Reading a nanobody interface through its side chains

The target is a bacterial ImmA/IrrE family metallo-endopeptidase: MDPVQVAADWGLKVAVEEFGDAARAVAAEYDPRLKTIRVNARVLGDRCDAAGTLAACVAHELYHHLEHIGCVRSRPGGRQREALADAYARRYFDLAVDPAQVRRTLER

The starting binder is a 124-residue nanobody: QVQLQESGGGLVQAGDSLRLSCAASGRTDSIYVMGWFRQAPGKEREFVAGIIRDSGNTHYADFVKGRFTISRDNVKNTVYLQMNSLKPEDTAVYYCAAAVSEDDDEPIGFFGYWGQGTQVTVSS

Co-folded model of the target and the binder:
């Protein structure tokens, strides 16, 4: 299943944007107010597999959408929640790029 | 297995209201979200509204802008879409859809079951 199509099925826009210097290490974000998943253009420009990287980012942010609307239980602790988002992405999508690897690369 | 049957479509004038219904049957205990989609001629299918079984939380596409309300009757396993202030741009086939969970602890997050659709036509 294509994460971008699943986002569209939920009425979410997927946008590629420059996040600016203050957020240069942020790969993507879910914005519930604008019903948008934003992917940092920086992560796509640095990759051989831009489409696979986009898919991994979108799949991860879909977990935060499901959390926001109450399909999954919200958990405290940011690292645990991010690990659950990665596990969701790996379980339900056939990803060429590991979403956790995208974040680790940016943290260097 | 889940079956979905829509009803309530029709021809109305701009500004009118219309209420769509979707009755679910079969293994309805496995449904964790029901929603409405629409498809106009020559366009891609697009999300309209969804409602979460357990929380009752609703989610709407931006174009709805408060004009539509999704609701559910838990006793009848039926969801409704109340459509107010209809515009010609709302003309489409409206589909009911359901997402099911095979594991209550891991919701799937996509819609696997669909009705046959009901036509809504809004004339100017």
């Amino acid at each position: 299943m294509d994460p971008v199509q699943v986002a569209a099925d939920w009425g979410l826009k997927v946008a590629v944007e420059e996040f600016g210097d203050a957020a240069r290490a942020v790969a993507a974000e879910y914005d519930p107010r604008l019903k948008t998943i934003r992917v940092n253009a920086r992560v796509l420009g640095d990759r051989c597999d831009a489409a696979g990287t986009l898919a991994a980012c979108v799949a991860h942010e879909l977990y935060h959408h499901l959390e926001h609307i109450g399909c999954v239980r919200s958990r405290p602790g940011g690292r645990q929640r991010e690990a659950l988002a990665d596990a969701y992405a790996r379980r339900y999508f056939d990803l060429a790029v590991d979403p956790a690897q995208v974040r680790r690369t940016l943290e260097r | 297995q889940v079956q979905l049957q829509e009803s309530g479509g029709g021809l109305v004038q701009a500004g009118d209201s219309l209420r769509l219904s979707c009755a679910a049957s079969g293994r309805t205990d496995s449904i964790y979200v029901m929603g409405w989609f629409r498809q106009a001629p020559g366009k891609e299918r697009e999300f309209v509204a969804g409602i979460i079984r357990d929380s009752g939380n609703t989610h709407y596409a931006d174009f709805v802008k408060g004009r539509f309300t999704i609701s559910r009757d838990n006793v009848k396993n039926t969801v409704y879409l109340q459509m107010n202030s209809l515009k010609p741009e709302d003309t489409a086939v409206y589909y009911c859809a359901a997402a099911v969970s095979e594991d209550d602890d891991e919701p799937i997050g996509f819609f696997g079951y669909w009705g046959q659709g009901t036509q809504v036509t809004v004339s100017s």

The site is largely helical. Target Trp10 meets binder Val33, Phe47 and Phe111 and forms a hydrogen bond with the backbone of binder Gly109. The binder's CDR2 loop lies against target Ile69 and Cys71, while CDR3 reaches target Met1, Arg91 and Tyr92. Numbering is sequential along each chain, with no antibody scheme, and every change is made in the binder. All structures and binding outcomes here are computed predictions, not measurements.

Would the His59Trp + Glu106Gln variant bind the target less well than the starting design?

Prediction: No, it would bind better. In CDR2, Trp59 keeps histidine's hydrogen bond to the backbone of target Trp10 and its contact with Ile69, and now rests against Trp10 instead of Lys35 and His65. In CDR3, Gln106 still touches target Arg91 but gives up the salt bridge. The larger ring may bury more nonpolar surface, though either change could be responsible. Both are carried forward as the running best.

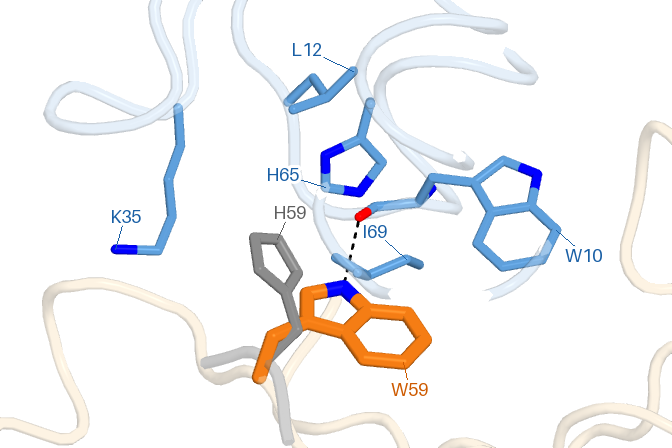
His59Trp beside target Trp10, Lys35, His65 and Ile69, with the old side chain gray, the new one orange and target residues blue. The close-ups each come from a single predicted structure, whose polar contacts are dashed; some don't hold up in repeat predictions, and the text doesn't count them.

If we introduce Ile52Gly + Asn57Thr, should we expect the binder to improve?

Prediction: No, expect a decline. Binder Ile52 covers target Ile69, Gly70 and Cys71, and glycine has no side chain to do so. Thr57 touches target Ile69 but lacks asparagine's hydrogen bond to its backbone. Binder Ser55 picks up such a bond, apparently without making up the loss.

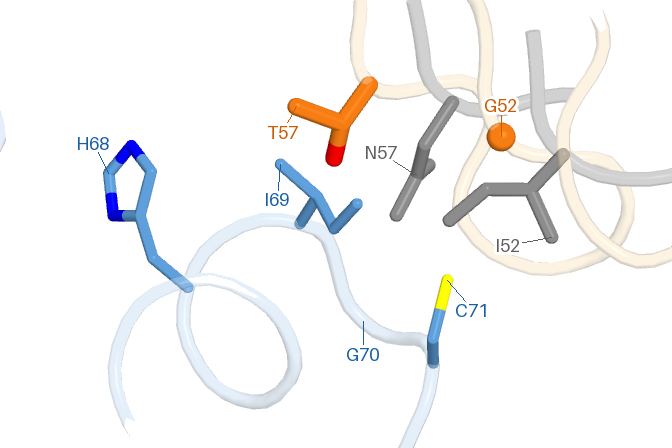
Ile52Gly + Asn57Thr beside target His68, Ile69, Gly70 and Cys71.

What is the expected binding outcome of Tyr32Leu + Gly109Phe relative to the running best?

Prediction: Likely impaired. In CDR1, Tyr32 touches target Cys71 and hydrogen-bonds to its backbone, whereas leucine makes no lasting contact. In CDR3, Phe109 keeps the backbone bond to target Trp10 and reaches Leu62, Leu66, Tyr88, Tyr92 and Phe93. Either the lost tyrosine outweighs this added hydrophobic contact, or the new ring may carry a cost of its own.

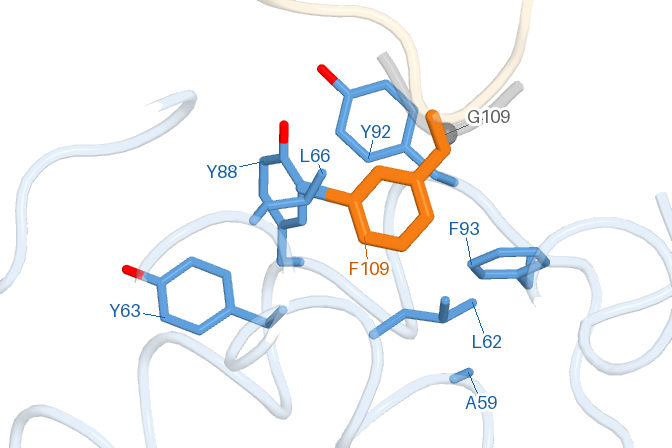
Gly109Phe among target Leu62, Leu66, Tyr88, Tyr92 and Phe93.

Is the Val33Thr + Gly109Asn variant a stronger binder?

Prediction: No, it is expected to be far weaker, and it cannot be placed reliably on the target. Both original residues engage target Trp10, Val33 from CDR1 by nonpolar contact and Gly109 through its backbone. Polar side chains may be poorly tolerated around that ring.

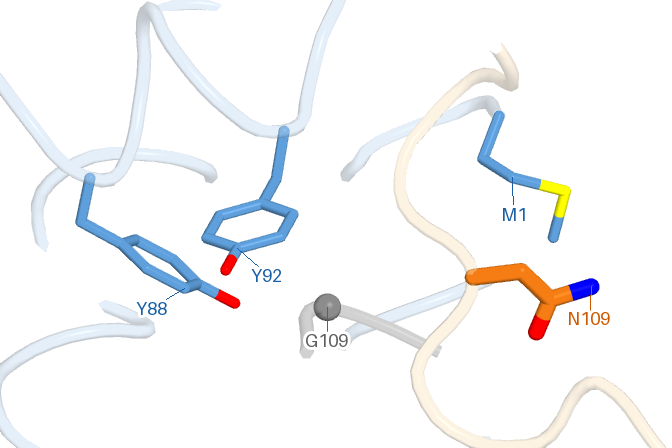
Gly109Asn laid onto the earlier design's pose, near target Met1, Tyr88 and Tyr92.

Would the Ile52Leu + Phe110His variant bind less well than the running best?

Prediction: No, it would bind far better. Leu52 covers the same target Ile69, Gly70 and Cys71 as isoleucine, and His110 in CDR3 touches target Met1 as phenylalanine does. Elsewhere, binder Trp59 gains target Pro32, Lys35 and His65, while losses include binder Tyr32's hydrogen bond and binder Asp62's salt bridge to target Lys35. Leucine branches farther from the backbone, which may let CDR2 settle more snugly, but the credit cannot be divided between the changes. Both join the running best.

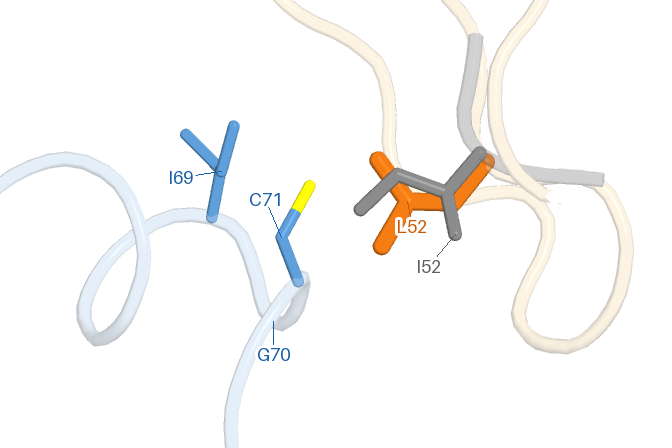
Ile52Leu beside target Ile69, Gly70 and Cys71.

Should we expect Tyr32Asn + Ile108Pro to improve the binder?

Prediction: No, expect a decline. The shorter Asn32 only grazes target Cys71. In CDR3, Ile108 contacts target Leu66, Val72 and Tyr92, and its backbone hydrogen-bonds to Tyr88. Proline touches target Val72, Tyr88 and Tyr92 but loses both Leu66 and the bond, so it probably fills this hydrophobic patch less well.

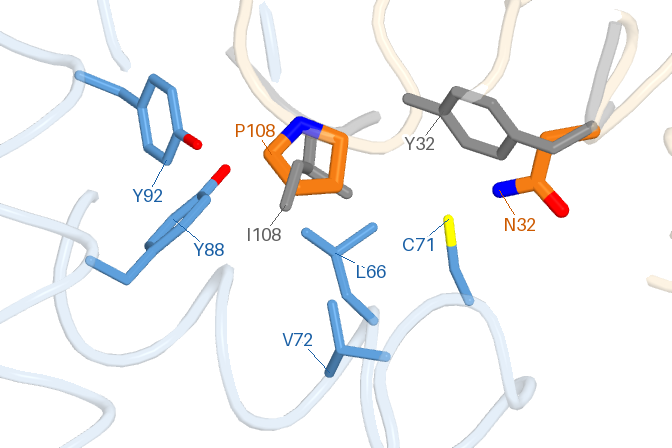
Tyr32Asn + Ile108Pro with target Leu66, Cys71, Val72, Tyr88 and Tyr92.

How is Tyr32Pro + Asp104Asn expected to bind relative to the running best?

Prediction: Likely less well. Proline gives up tyrosine's contact with target Cys71, and Asn104 in CDR3 loses aspartate's faint touch on target Arg91 and Tyr92. Binder Trp59 also parts from target Pro32, Lys35 and His65, suggesting that the disturbance spreads beyond the altered loops.

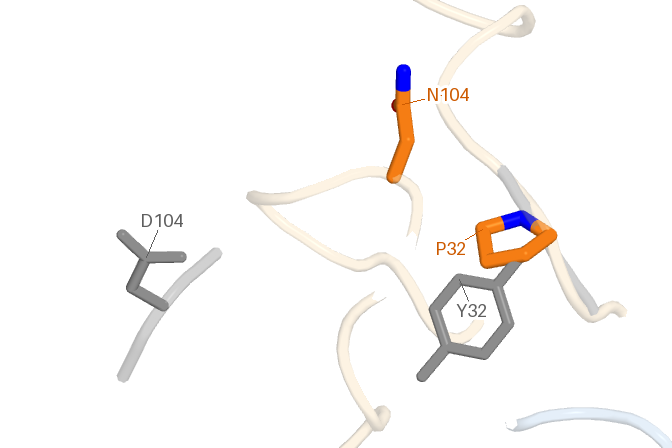
Tyr32Pro + Asp104Asn, with the old binder laid onto the new pose and no target residue near enough to draw.

Is the Leu52Gly + Gly109Phe variant a stronger binder?

Prediction: No, it is modelled as much weaker. Removing the leucine side chain strips position 52 of its contacts with target Ile69, Gly70 and Cys71. Phe109 again reaches target Leu66, Tyr88, Tyr92 and Phe93, and the binder shifts on the target. Extra bulk in CDR3 seems no substitute for a well-seated CDR2.

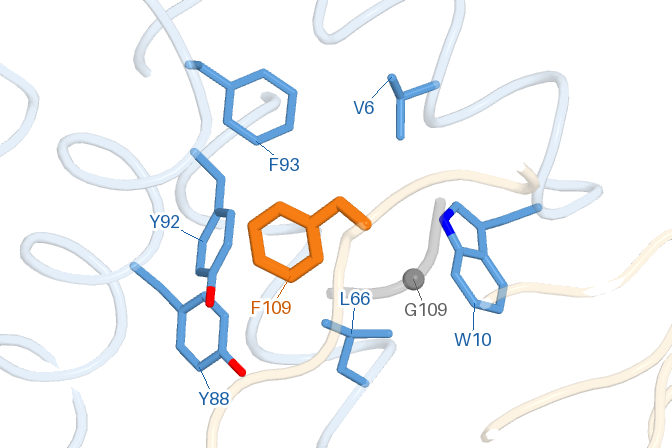
Gly109Phe among target Trp10, Leu66, Tyr88, Tyr92 and Phe93.

Would the Trp59Phe + Phe111Tyr variant bind less well than the running best?

Prediction: Yes, far less well, with no dependable bound arrangement. Binder Trp59 spans target Trp10, Pro32, Lys35, His65 and Ile69. Phenylalanine is smaller and has no ring NH to offer the backbone of target Trp10. In CDR3, Tyr111 adds a hydroxyl to a ring that lies against the same tryptophan. Either could unsettle the interface.

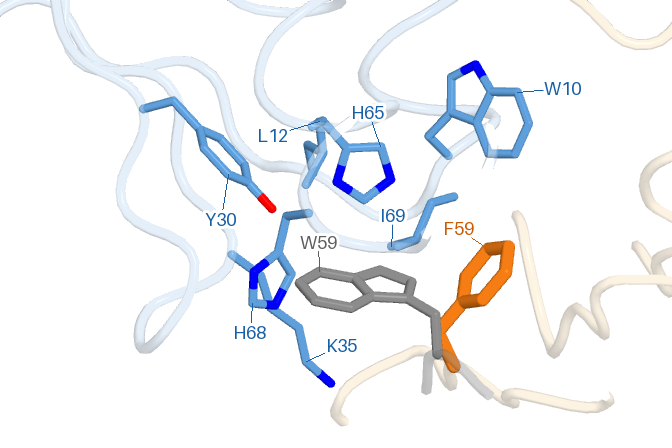
Trp59Phe with target Trp10, Tyr30, Lys35, His65 and Ile69.

If we introduce Tyr32Phe + Leu52Ile, should we expect an improvement?

Prediction: No, expect a large decline. Phe32 spreads over target Ile69, Gly70 and Cys71, while Ile52 retains only Ile69. Binder Asn57 loses its bond to the backbone of target Ile69, and binder Trp59 loses target Pro32 and His65. This fits the idea that leucine seats CDR2 better, although the missing tyrosine hydroxyl may matter too.

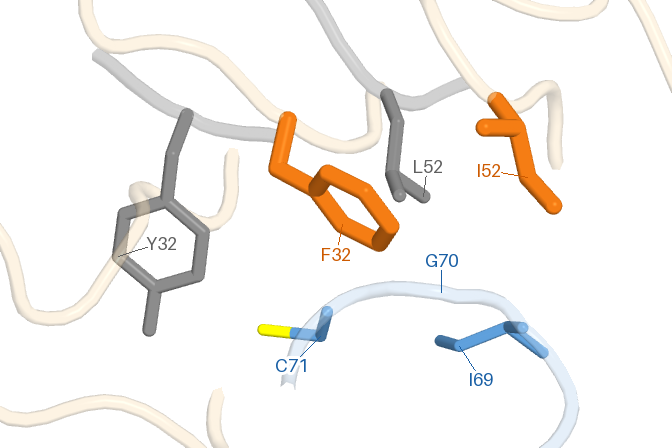
Tyr32Phe + Leu52Ile beside target Ile69, Gly70 and Cys71.

What binding outcome should we expect from Asp104His + Phe111Tyr?

Prediction: Likely severely impaired, and no trustworthy placement emerges. Binder Asp104 only brushes target Arg91 and Tyr92, while Phe111 sits against target Trp10. Both variants carrying Tyr111 fail to settle, which casts suspicion on its hydroxyl, but neither tests it alone.

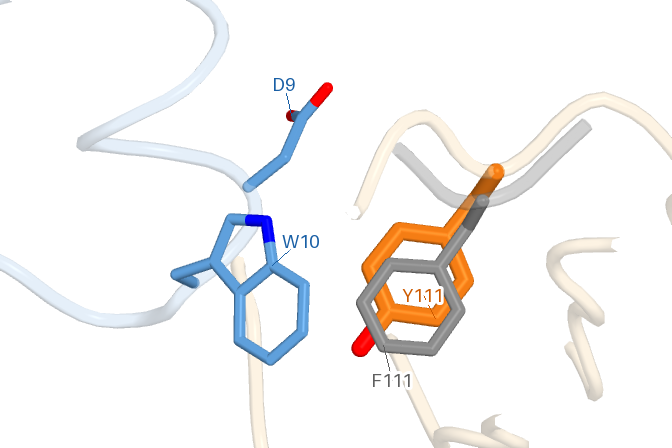
Phe111Tyr beside target Asp9 and Trp10.

Is the Trp59His + Ile108Pro variant a stronger binder?

Prediction: No, it is computed to be far weaker. His59 keeps only target Ile69, losing the hydrogen bond to Trp10 and the rest of the indole's broad footprint. Pro108 retains the backbone bond to target Tyr88 this time but leaves Leu66 and Val72. Binder Leu52 and Asn57 also lose their hold on target Ile69, so the smaller side chains appear to loosen both loops.

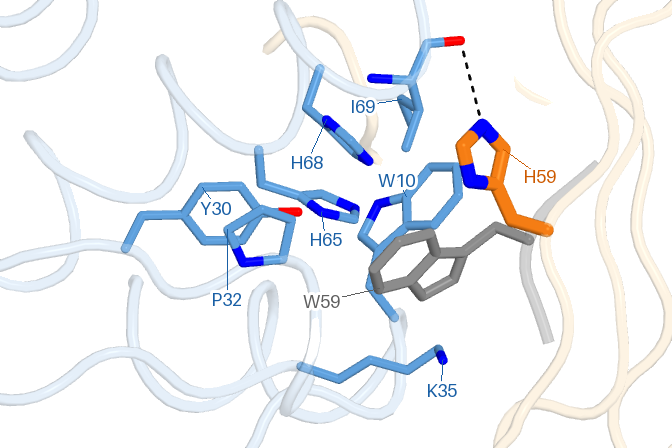
Trp59His with target Trp10, Pro32, Lys35, His65 and Ile69.

Would the Pro107Met + Ile108Leu variant bind less well than the running best?

Prediction: Yes, much less well. Met107 meets the same target Met1, Tyr92 and Phe93 as proline. Leu108 trades contact with target Val72 for Tyr88 and keeps the backbone bond. These small differences do not explain so large a drop, though proline's rigidity may help shape CDR3.

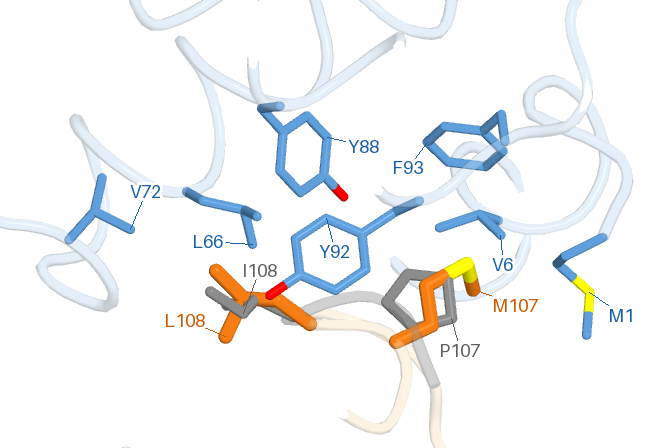
Pro107Met + Ile108Leu among target Met1, Leu66, Val72, Tyr88, Tyr92 and Phe93.

Should we expect the binder to improve with Pro107Ser + Gly109Ser?

Prediction: No, expect a steep decline, with the binder's position left uncertain. One serine puts a polar group where proline meets nonpolar surfaces of target Met1, Tyr92 and Phe93. The other replaces glycine, whose backbone freedom may help CDR3 bond to target Trp10.

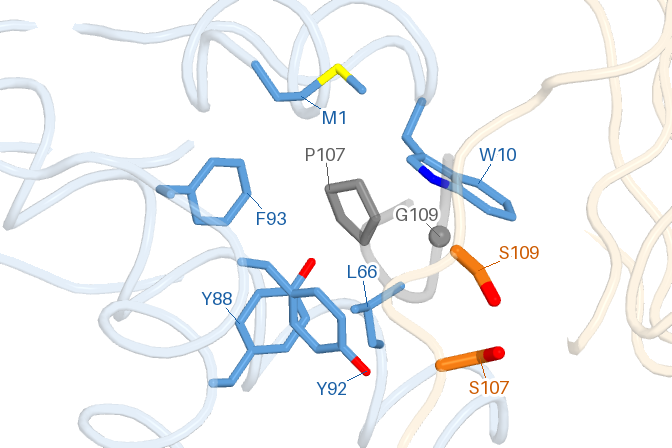
Pro107Ser + Gly109Ser laid onto the earlier design's pose, near target Met1, Trp10, Tyr92 and Phe93.

How should Tyr32Glu + Gly109Lys fare against the running best?

Prediction: Binding is likely greatly impaired, and no convincing complex forms. Glutamate replaces the ring that touches target Cys71, and lysine adds a long, charged side chain near target Trp10. Burying charge against such nonpolar surfaces is probably costly.

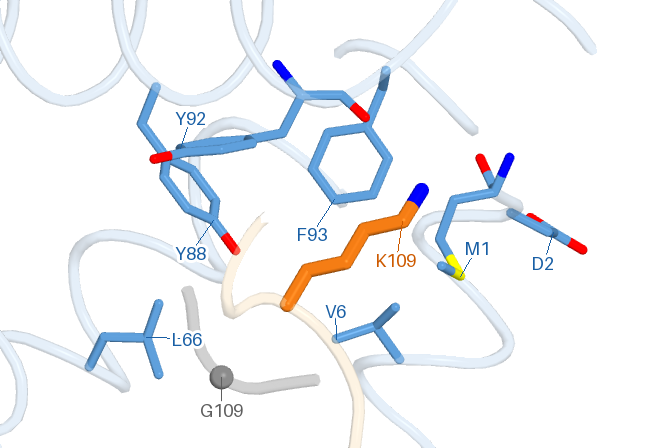
Gly109Lys laid onto the earlier design's pose, near target Met1, Val6, Leu66, Tyr88, Tyr92 and Phe93.

Is the Asn57Thr + Pro107Gly variant a stronger binder?

Prediction: No, it is expected to be much weaker, and where it would sit is unclear. It lacks the asparagine that bonds to the backbone of target Ile69 and the proline ring that contacts target Met1, Tyr92 and Phe93. Glycine may also leave CDR3 too flexible.

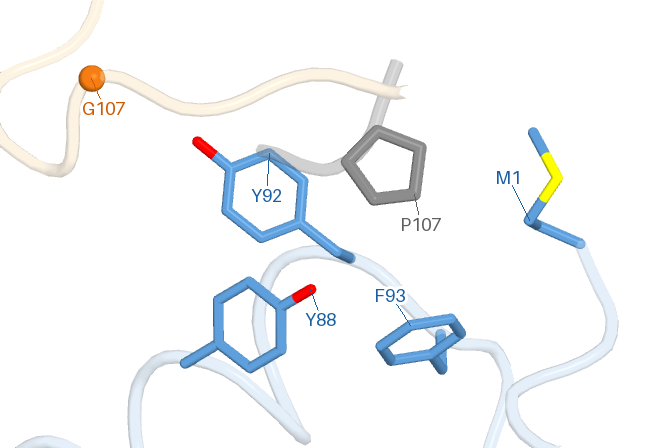
Pro107Gly laid onto the earlier design's pose, near target Met1, Tyr88, Tyr92 and Phe93.

The overall best design carries Ile52Leu + His59Trp + Glu106Gln + Phe110His. It has a confidently modelled interface and is predicted to bind far better than the start.

Its sequence is: QVQLQESGGGLVQAGDSLRLSCAASGRTDSIYVMGWFRQAPGKEREFVAGILRDSGNTWYADFVKGRFTISRDNVKNTVYLQMNSLKPEDTAVYYCAAAVSEDDDQPIGHFGYWGQGTQVTVSS

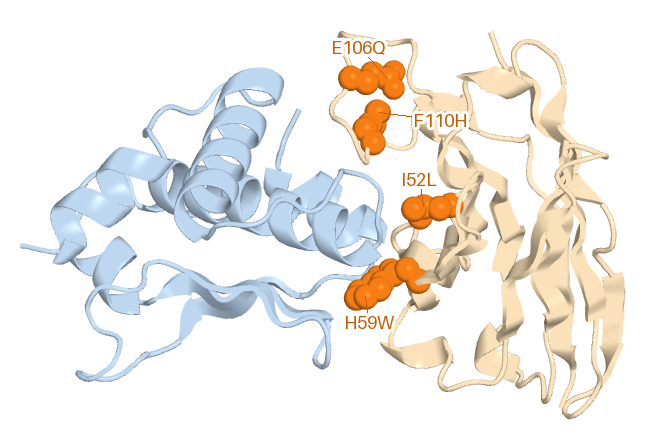
The whole final complex, with the target pale blue, the binder pale orange and side chains that differ from the start as orange spheres.

What does this target want from a binder? Because the changes come in pairs, each preference is an inference. The predictions favor nonpolar side chains around target Trp10, supplied by binder Val33, Phe47 and Phe111, with Trp59 adding a broad ring and a hydrogen bond. Next door, target Asp9 forms a salt bridge with binder Arg45. Along target Ile69 to Cys71, the favored binder residues are leucine at 52, a hydrogen-bonding asparagine at 57 and tyrosine at 32. For the hydrophobic patch around target Leu66, Tyr92 and Phe93, the predictions favor a CDR3 with rigid Pro107, branched Ile108 and unencumbered Gly109. Binder Gln106 and His110 are compatible, though their own contributions are unknown.

The predictions argue against shrinking binder positions 52 or 59, adding a hydroxyl at 111, replacing Tyr32 or Pro107, or giving position 109 a side chain, even one that touches more of the target.